A Four-Helix Minibinder on a Methyltransferase Surface

The surface covered by this binder is mostly greasy, with charge scattered around it. It is built from helices near the start of the target chain, another helix much further along, and a short strand with the loop that follows. The target is a methyltransferase type 11 domain-containing protein from Punica granatum, the pomegranate, and the sequence shown may be one domain of it. Every structure and every verdict on binding below is computed; nothing has been measured.

Target sequence: MTREILESDVYKELETVQNPPLVYPDCKIQQHSEQHSGGRAIRDILDIGCSVGISTRYLAETFPLAKVTGLDLSPYFLSVAQFKGKEDPPRAKPIRWTHANGEETGLPSNSFDLVSISLVLHELPRTATVNMMKESFRLLRPGGTLAIIDQAPNSKVLQLSPVLFTLLKSTEPFLDEYYMINFEETVRETGFVNVTSTLSDARHRTLTATVPF

Starting binder sequence: MSDEERGKELIKIFLEGTPEDREKAKEEIVELARREAGNKEYADIIDAFLSVMIDASKNISEEDRKEYHEIFLDGMEMAVTKGALKVWEKEQQ

The predicted pose of the binder on its target:
Amino acid sequence: MTREILESDVYKELETVQNPPLVYPDCKIQQHSEQHSGGRAIRDILDIGCSVGISTRYLAETFPLAKVTGLDLSPYFLSVAQFKGKEDPPRAKPIRWTHANGEETGLPSNSFDLVSISLVLHELPRTATVNMMKESFRLLRPGGTLAIIDQAPNSKVLQLSPVLFTLLKSTEPFLDEYYMINFEETVRETGFVNVTSTLSDARHRTLTATVPF
Amino acid sequence: MSDEERGKELIKIFLEGTPEDREKAKEEIVELARREAGNKEYADIIDAFLSVMIDASKNISEEDRKEYHEIFLDGMEMAVTKGALKVWEKEQQ
């Protein structure tokens, strides 16, 4: 019975959609930094909520001269990230994996040029999101860049798809709170300037912002 | 009732309802998708998937119900994602 569904031409055609991966928006991040960093290169990068390190390794490839840190609350994800990294070519700057809370990292202030938060905030309550924005502000140097890559709360496509919204809510308990956040306003209230958002695909956007000088 | 509240109700009717309820729920879900997205191809993708699910439900056993539910959720997510990509691509033109 379930084999009939899985073998159908309709289902097979749908499966082709499982692999448009969210493309990490390195070009938008580089462009934002070039416009607003006052000429500072991106040399110190923090990836908050790095999980098994897919985005973190992408950052290290994009910024090969940068010191990249992947931070996650799960020691198990970090163990997987470190194991997978054994197959990578040697890097001039090895990735550092750090077990910490993204809301209060314990890392020194003014230590990073880029903080990236990718596909994390939609899993968190509003208070954790606000705390991560505040922590990101503390961690970044003046002229540094915050990048948030996540579901677009104001996406017209998601608003036109109540079925999708219902499915997402069944697997993501904080999604209602997430969709109620005005991210641009909240990021500005934290102290960031040059706040811009651009859709990355039908469901996601990239928000970039600058710590003022 | 908001479209979000109606959508939740329709999914529940589809999964837990009678064969007649399931057919009616499909029609409403497809019409909701057509009306809200303004895109026929999006609605057609949803229609095709739900039609396959309805056809398969005629032979569902109690022991298969959990797997049927999981396939519905996975397949519906894929169908709506594909439809959303079609809307998004049109807006970029």
């Amino acid at each position: 019975m379930t084999r009939e569904i899985l073998e159908s031409d309709v289902y097979k055609e749908l499966e082709t959609v499982q692999n448009p991966p969210l493309v990490y928006p390195d070009c938008k991040i580089q462009q934002h930094s070039e416009q607003h960093s006052g000429g500072r290169a991106i040399r110190d990068i923090l990836d908050i909520g790095c999980s098994v390190g897919i985005s973190t390794r992408y950052l290290a490839e994009t910024f090969p001269l940068a010191k990249v840190t992947g931070l996650d609350l799960s020691p198990y994800f970090l163990s997987v990230a470190q194991f997978k990294g054994k197959e990578d070519p040697p890097r001039a700057k090895p990735i550092r994996w750090t077990h910490a809370n993204g809301e209060e990292t314990g890392l020194p202030s003014n230590s990073f040029d880029l903080v990236s938060i990718s596909l994390v905030l939609h899993e968190l309550p509003r208070t954790a999101t606000v705390n991560m924005m505040k922590e990101s502000f503390r961690l970044l140097r003046p002229g540094g860049t915050l990048a948030i890559i996540d579901q677009a709360p104001n996406s017209k496509v998601l608003q036109l798809s109540p079925v999708l919204f219902t499915l997402l809510k069944s697997t993501e308990p904080f999604l209602d709170e997430y969709y109620m956040i005005n991210f641009e306003e909240t990021v500005r209230e934290t102290g960031f300037v040059n706040v811009t958002s651009t859709l990355s695909d039908a469901r996601h956007r990239t928000l970039t912002a600058t710590v003022p000088f | 009732m908001s479209d979000e509240e109606r959508g939740k109700e329709l999914i529940k009717i589809f999964l837990e309802g009678t064969p007649e309820d399931r057919e009616k729920a499909k029609e409403e879900i497809v019409e909701l998708a057509r009306r809200e997205a303004g895109n026929k191809e999006y609605a057609d993708i949803i229609d095709a998937f739900l039609s396959v699910m309805i056809d398969a439900s005629k032979n569902i056993s109690e022991e298969d119900r959990k797997e049927y539910h999981e396939i519905f959720l996975d397949g519906m997510e894929m169908a709506v994602t594909k439809g959303a990509l079609k809307v998004w691509e049109k807006e970029q033109q």

The target's apolar side chains include Ile5, Leu6, Val10, Leu14 and Val17 in the early helices, and Leu160, Val163, Leu164, Phe165, Leu167 and Leu168 in the later one. Charge comes from Glu13, Lys156, Lys169, Asp201 and Arg203. The binder is a minibinder of 93 residues that meets this surface with four helices, the fourth running along much of it. Each design below is compared with the template, the best design so far. Changed residues always belong to the binder, and the residues they meet belong to the target.

1. The first design places alanine in place of Lys82, in helix 4. Predicted affinity stays about the same, and the template is kept. Lys82 lies against Glu13, Leu14 and Val17 and forms a salt bridge with Glu13. Alanine has no charge to offer Glu13, and its own position is not modelled with confidence. The lost ion pair would suggest a penalty, yet none is predicted; perhaps that pair, at this site, adds little.

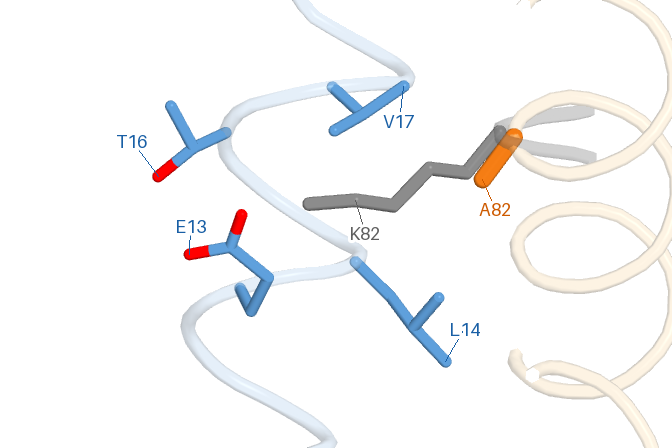
Alanine in place of Lys82 near target residues Glu13, Leu14, Thr16 and Val17, with the old side chain in gray, the new one in orange and the target in blue. Each close-up shows one of several predicted models, with close polar atoms joined by dashes; the text follows the consensus of the predictions, so the two can differ.

2. The next design has alanine in place of Gly7, in helix 1. The change is expected to enhance affinity, and it is carried into the template. Gly7, which has no side chain, sits only loosely near Pro162 and Thr166; Ala7 lies just as lightly near Val163 and Leu167. A likely reason is that alanine brings a small apolar group to an apolar area. Elsewhere, the binder's Glu36 gains contacts with Ser161 and Val163, including a hydrogen bond to the backbone of Val163, while Thr81 loses its hydrogen bond to Arg203.

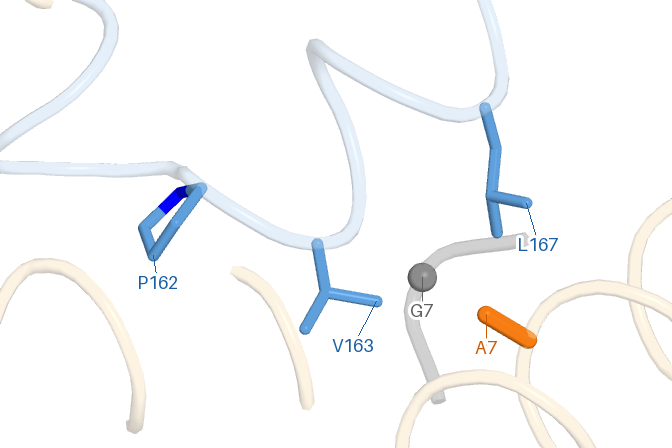
Alanine in place of Gly7, shown with target residues Pro162, Val163 and Leu167.

3. Two changes in helix 3 come together: valine in place of Tyr42 and alanine in place of Val52. The predicted effect is strongly negative, and the template stays as it was. Tyr42 rests on Leu160 and Ser161 and hydrogen-bonds to Ser161, while Val52 touches Ile5 and Val10. Neither replacement is placed with confidence. Valine cannot make the tyrosine's hydrogen bond, and alanine offers less apolar surface than valine, so both may contribute; this design cannot separate them.

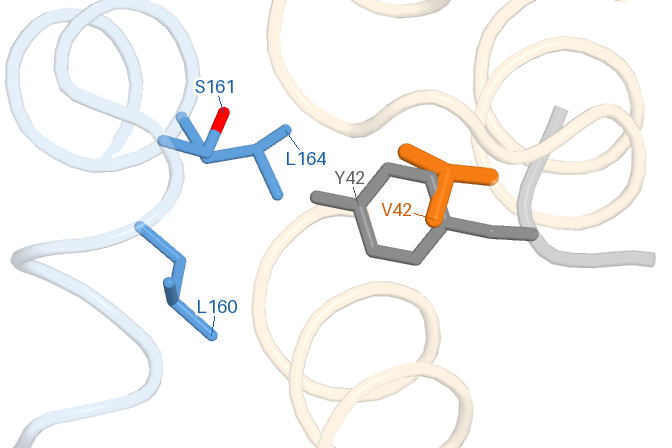
Valine in place of Tyr42, with target residues Leu160, Ser161 and Leu164.

4. This design combines serine in place of Met53, in helix 3, with glutamate in place of Tyr68, in helix 4. It is predicted to weaken binding greatly, so neither change is kept. Both original side chains lie against Ile5, and neither new one has a reliable modelled position. The probable cause is polarity: serine and the charged glutamate are both poor partners for an isoleucine. How the loss divides between them is unknown.

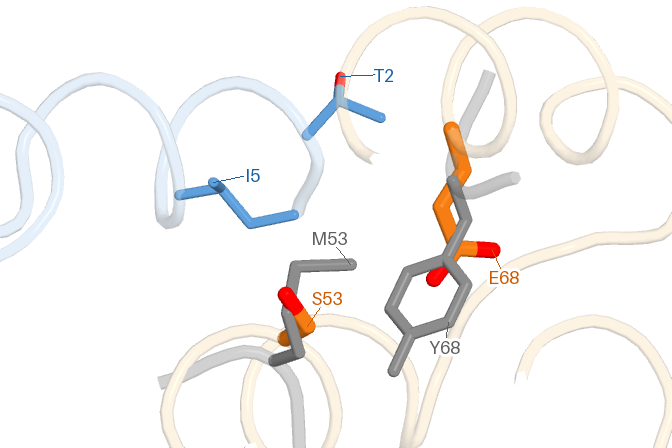
Serine in place of Met53 and glutamate in place of Tyr68, around target residues Thr2 and Ile5.

5. Here tryptophan stands in place of Phe49, in helix 3. The modelled interaction gets weaker, and the template is unchanged. Phe49 touches Tyr11 and Leu14; Trp49 keeps both and adds Ile5. Local contacts therefore do not explain the result. Elsewhere, Glu36 loses its contact with Val163 and its hydrogen bond to that residue's backbone, although Glu4 gains a salt bridge with Lys169. One possibility is that the larger ring system is accommodated only at a cost to the rest of the interface.

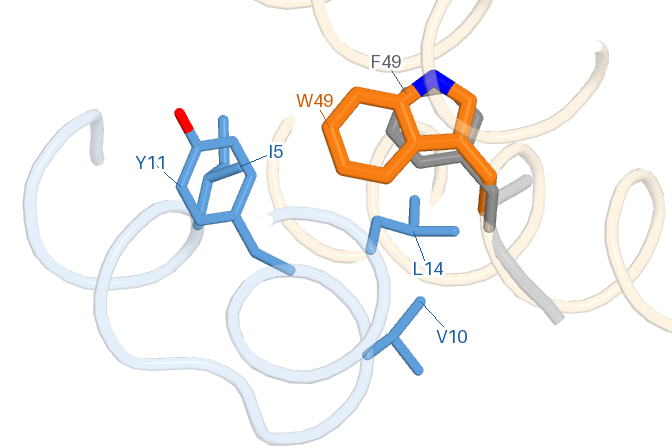
Tryptophan in place of Phe49 beside target residues Ile5, Val10, Tyr11 and Leu14.

6. Position 42 is changed again, this time alone, with isoleucine in place of Tyr42. Predicted affinity decreases, and tyrosine stays in the template. The tyrosine's contacts with Leu160 and Ser161, and its hydrogen bond to Ser161, give way to a single apolar contact with Leu164. Isoleucine is apolar enough for the leucines but cannot hydrogen-bond through its side chain, which probably matters beside Ser161. The binder's Glu77 also loses its salt bridge with Lys169, so the local change may not be the whole story.

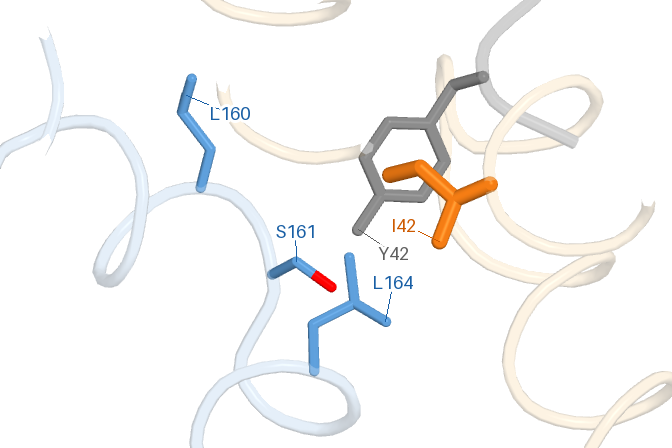
Isoleucine in place of Tyr42, facing target residues Leu160, Ser161 and Leu164.

7. Lysine in place of Asn59, at helix 3, is paired with histidine in place of Asp64, in helix 4. Together they are expected to reduce affinity by a large margin, and the template stands. Asn59 makes only slight contact with Met1, and Asp64 lies against the same residue. The new side chains have no dependable modelled positions. Contacts this modest do not account for so large a drop, and the pair cannot be untangled.

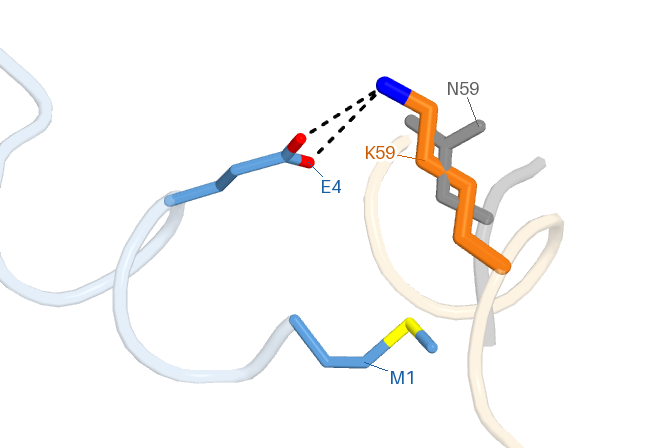
Lysine in place of Asn59, with target residues Met1 and Glu4.

8. Near the end of helix 4, lysine in place of Trp88 is combined with tryptophan in place of Glu91. Binding is predicted to weaken severely, and both original residues remain. Trp88 rests on Asp201, and Glu91 forms a salt bridge with Lys156. Neither replacement is confidently placed. Tryptophan carries no charge to pair with Lys156, which may explain part of the loss. Lysine's charge is opposite to that of Asp201, yet no secure contact between them appears.

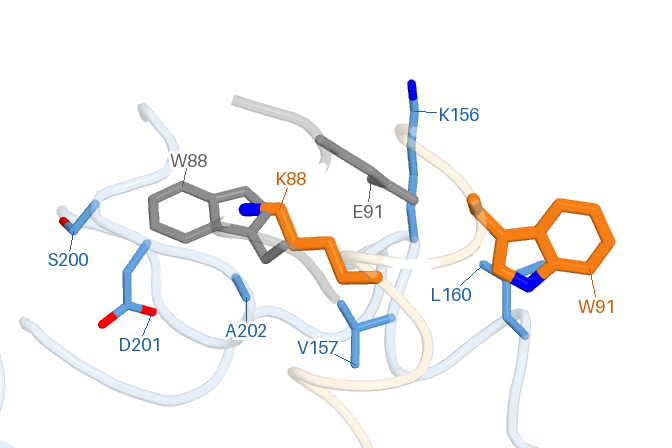
Lysine in place of Trp88 and tryptophan in place of Glu91, near target residues Lys156, Val157, Leu160, Ser200, Asp201 and Ala202.

9. Alanine in place of Val87, in helix 4, is the sole change here. The predicted effect is negative, and valine is retained. Val87 packs against Leu160, whereas Ala87 keeps no steady contact with the target. The binder's Ala37 and Tyr42 lose their contacts with Leu160 as well. The simplest inference is that alanine is too small to cover this leucine. A new salt bridge between Glu4 and Lys169 does not make up the difference.

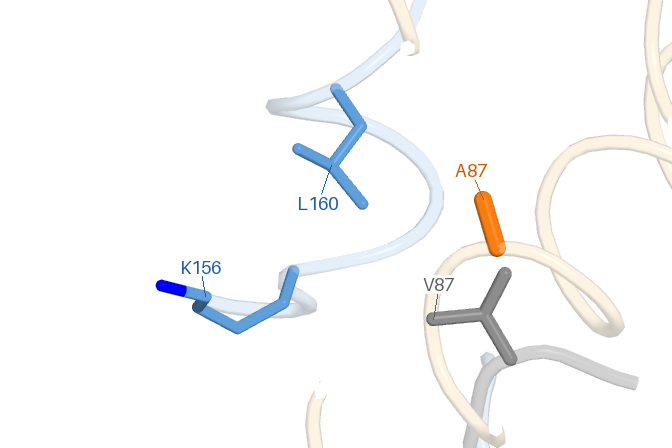
Alanine in place of Val87, close to target residues Lys156 and Leu160.

10. Two more changes in helix 4 arrive together: aspartate in place of Glu77 and methionine in place of Val80. The modelled interaction gets stronger, and both join the template. Glu77 pairs with Lys169; Asp77 pairs with both Lys169 and Arg203. Val80 touches Phe165, and Met80 reaches Leu164 too. Elsewhere, Phe72 and Leu73 gain contact with Leu168, and Thr81 hydrogen-bonds to Arg203. Extra charge pairing and a longer apolar side chain both suit their surroundings, but the gain cannot be assigned to either change.

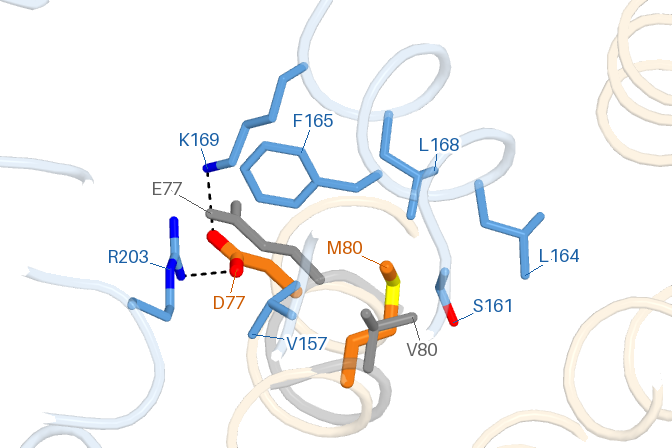
Aspartate in place of Glu77 and methionine in place of Val80, with target residues Val157, Ser161, Leu164, Phe165, Leu168, Lys169 and Arg203.

11. This design has lysine in place of Glu36, in helix 2, and glutamate in place of Ile45, in helix 3. It is predicted to bind less strongly, and the template does not change. Glu36 touches Ser161, Pro162 and Val163 and hydrogen-bonds to the backbone of Val163; Lys36 is left with a faint contact to Leu160. Position 45 lies loosely near Leu14 before and after. The lost hydrogen bond at position 36 is a plausible cause, though the second change may share the blame.

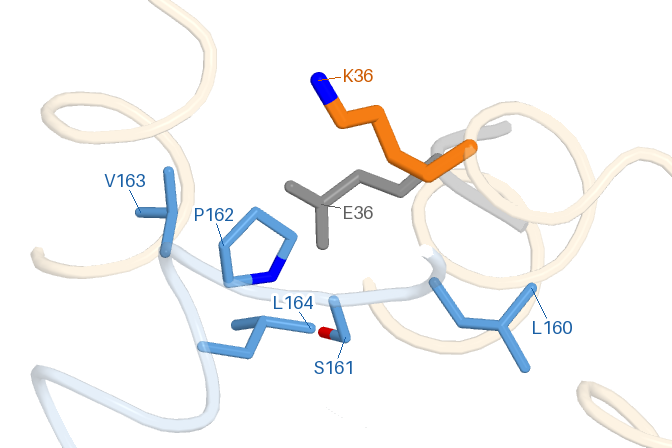
Lysine in place of Glu36, near target residues Leu160, Ser161, Pro162, Val163 and Leu164.

12. Tryptophan now takes the place of Asp77. Predicted affinity is essentially unchanged, so aspartate remains. The salt bridges with Lys169 and Arg203 disappear, but Trp77 lies against both residues, covers Phe165 and Leu168, and hydrogen-bonds to Glu172. Elsewhere, Phe72 and Leu73 lose Leu168, and Thr81 loses its hydrogen bond to Arg203. It seems that broad aromatic contact roughly offsets the lost charge pairing.

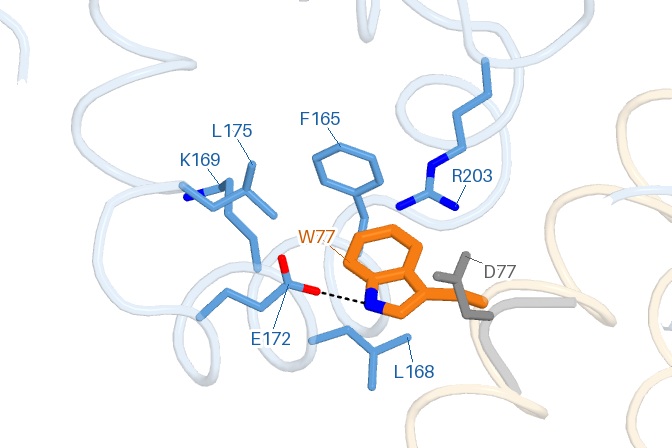
Tryptophan in place of Asp77, among target residues Phe165, Leu168, Lys169, Glu172, Leu175 and Arg203.

13. Position 91 is now changed by itself, with leucine in place of Glu91. This is expected to reduce affinity, and glutamate is kept. Glu91 holds a salt bridge with Lys156, while Leu91 only grazes that residue. Leucine has no charge with which to answer the lysine, and that is the likely reason.

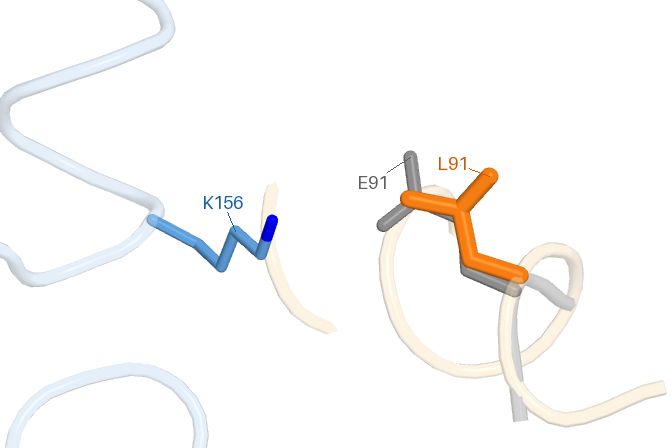
Leucine in place of Glu91, next to target residue Lys156.

14. Serine in place of Glu67, at helix 4, comes next. The prediction hardly moves, and the template is left alone. Glu67 rests on Thr2 and hydrogen-bonds to it; Ser67 is only loosely nearby. Ile11 gains a contact with Leu167 as Leu73 loses one with Leu168. The hydrogen bond to Thr2 may therefore contribute little overall.

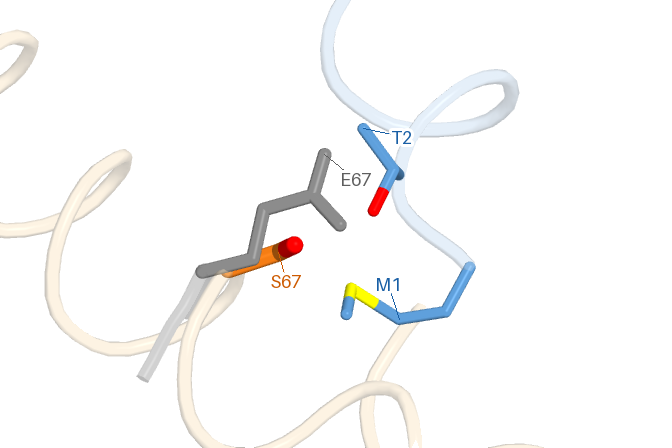
Serine in place of Glu67, alongside target residues Met1 and Thr2.

15. Valine in place of Leu32, in helix 2, is joined by isoleucine in place of Met53, in helix 3. Predicted affinity decreases, and neither change is adopted. At the altered sites the contacts hold up: Val32 keeps Leu164 and adds Val163, and Ile53 still touches Ile5. The contacts there do not explain the outcome. Elsewhere, a backbone-to-backbone hydrogen bond between the binder's Ala37 and Leu160 is lost, which may play a part.

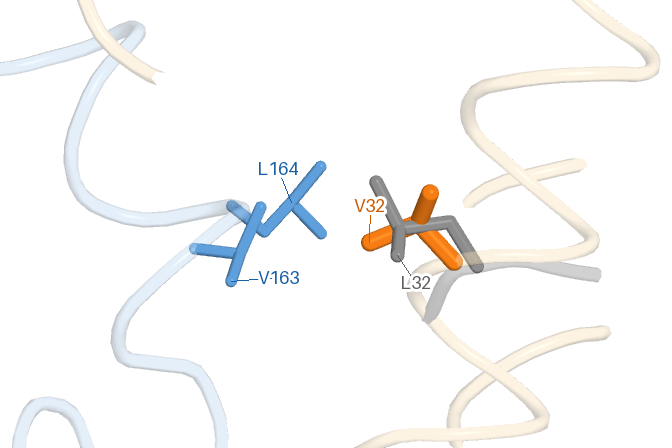
Valine in place of Leu32, by target residues Val163 and Leu164.

16. Glutamine in place of Leu85, in helix 4, is tried alone. It is predicted to strengthen binding, and it enters the template. Leu85 touches Ala202; Gln85 keeps that contact and adds a hydrogen bond to the backbone of Ala202. A polar side chain able to hydrogen-bond probably suits this exposed loop backbone better than leucine does. Glu36 also gains a hydrogen bond to the backbone of Leu164.

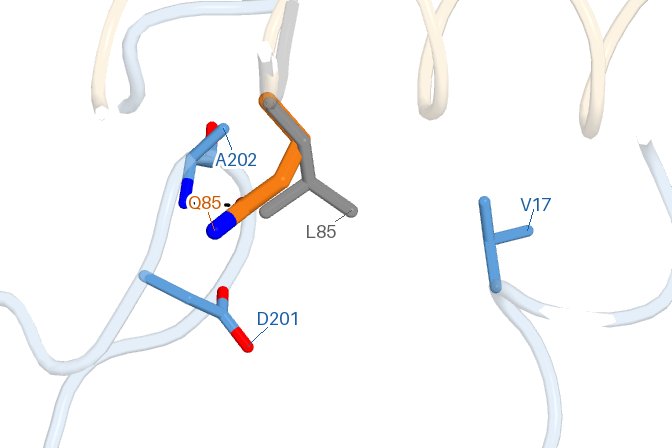
Glutamine in place of Leu85, near target residues Val17, Asp201 and Ala202.

17. Tyrosine in place of Asp3, in helix 1, accompanies phenylalanine in place of Ala84, in helix 4. The predicted loss of affinity is large, and the template is retained. Tyr3 touches Pro162 instead of Val163. Phe84 gains Leu158, Ser161 and Leu164 but gives up Lys156, while Lys8, Ile11 and Leu32 each lose an apolar contact elsewhere. Phenylalanine may simply be too bulky for a place that alanine fits, though the role of Tyr3 is not isolated.

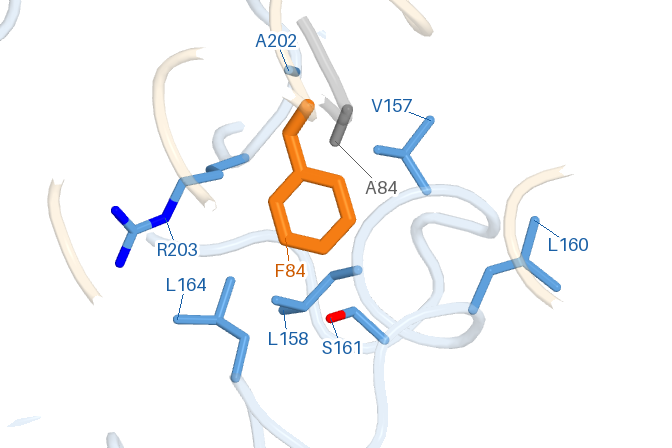
Phenylalanine in place of Ala84, with target residues Val157, Leu158, Leu160, Ser161, Leu164, Ala202 and Arg203.

The best design overall is the template after the glutamine change. It carries four changes from the start: Ala7, Asp77, Met80 and Gln85. Its predicted affinity is much higher than that of the starting binder, and its interface is modelled with confidence.

Best binder sequence: MSDEERAKELIKIFLEGTPEDREKAKEEIVELARREAGNKEYADIIDAFLSVMIDASKNISEEDRKEYHEIFLDGMDMAMTKGAQKVWEKEQQ

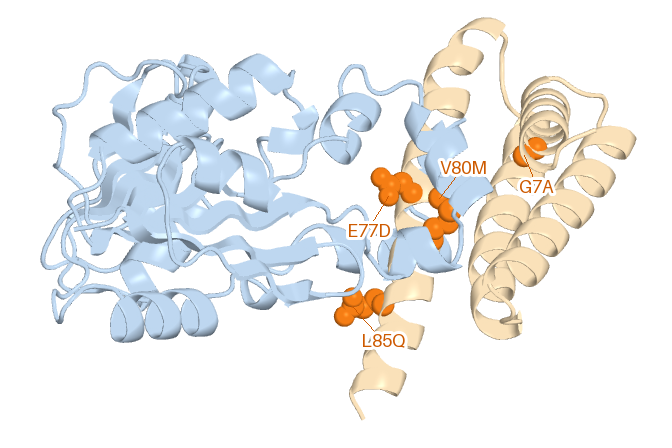
The whole complex, with the target in pale blue, the binder in pale orange and the side chains that differ from the start as orange spheres.

What this target wants, as far as the predictions go, is a close apolar fit with polar groups at particular points. Around Leu160 and Ser161, they favor tyrosine at position 42, which combines an aromatic ring with a hydrogen bond, and valine rather than alanine at position 87. Against Tyr11 and Leu14, phenylalanine at 49 is preferred to tryptophan, so more contact is not always better. At position 7, alanine is favored over glycine.

Polar partners matter by location. Glutamate at 91 suits Lys156, and glutamine at 85 suits the backbone of Ala202. Position 77 accepts either aspartate or tryptophan near Lys169 and Arg203. The pairings at 82 and 67 look dispensable, since alanine and serine there leave the prediction about level.

Other lessons are less certain because changes came together. The predictions favor keeping apolar side chains at 53 and 68 against Ile5, glutamate at 36, and the small alanine at 84; methionine at 80 is promising. The things to avoid are polar groups facing Ile5, shrinking side chains that cover Leu160, and removing the charge that answers Lys156.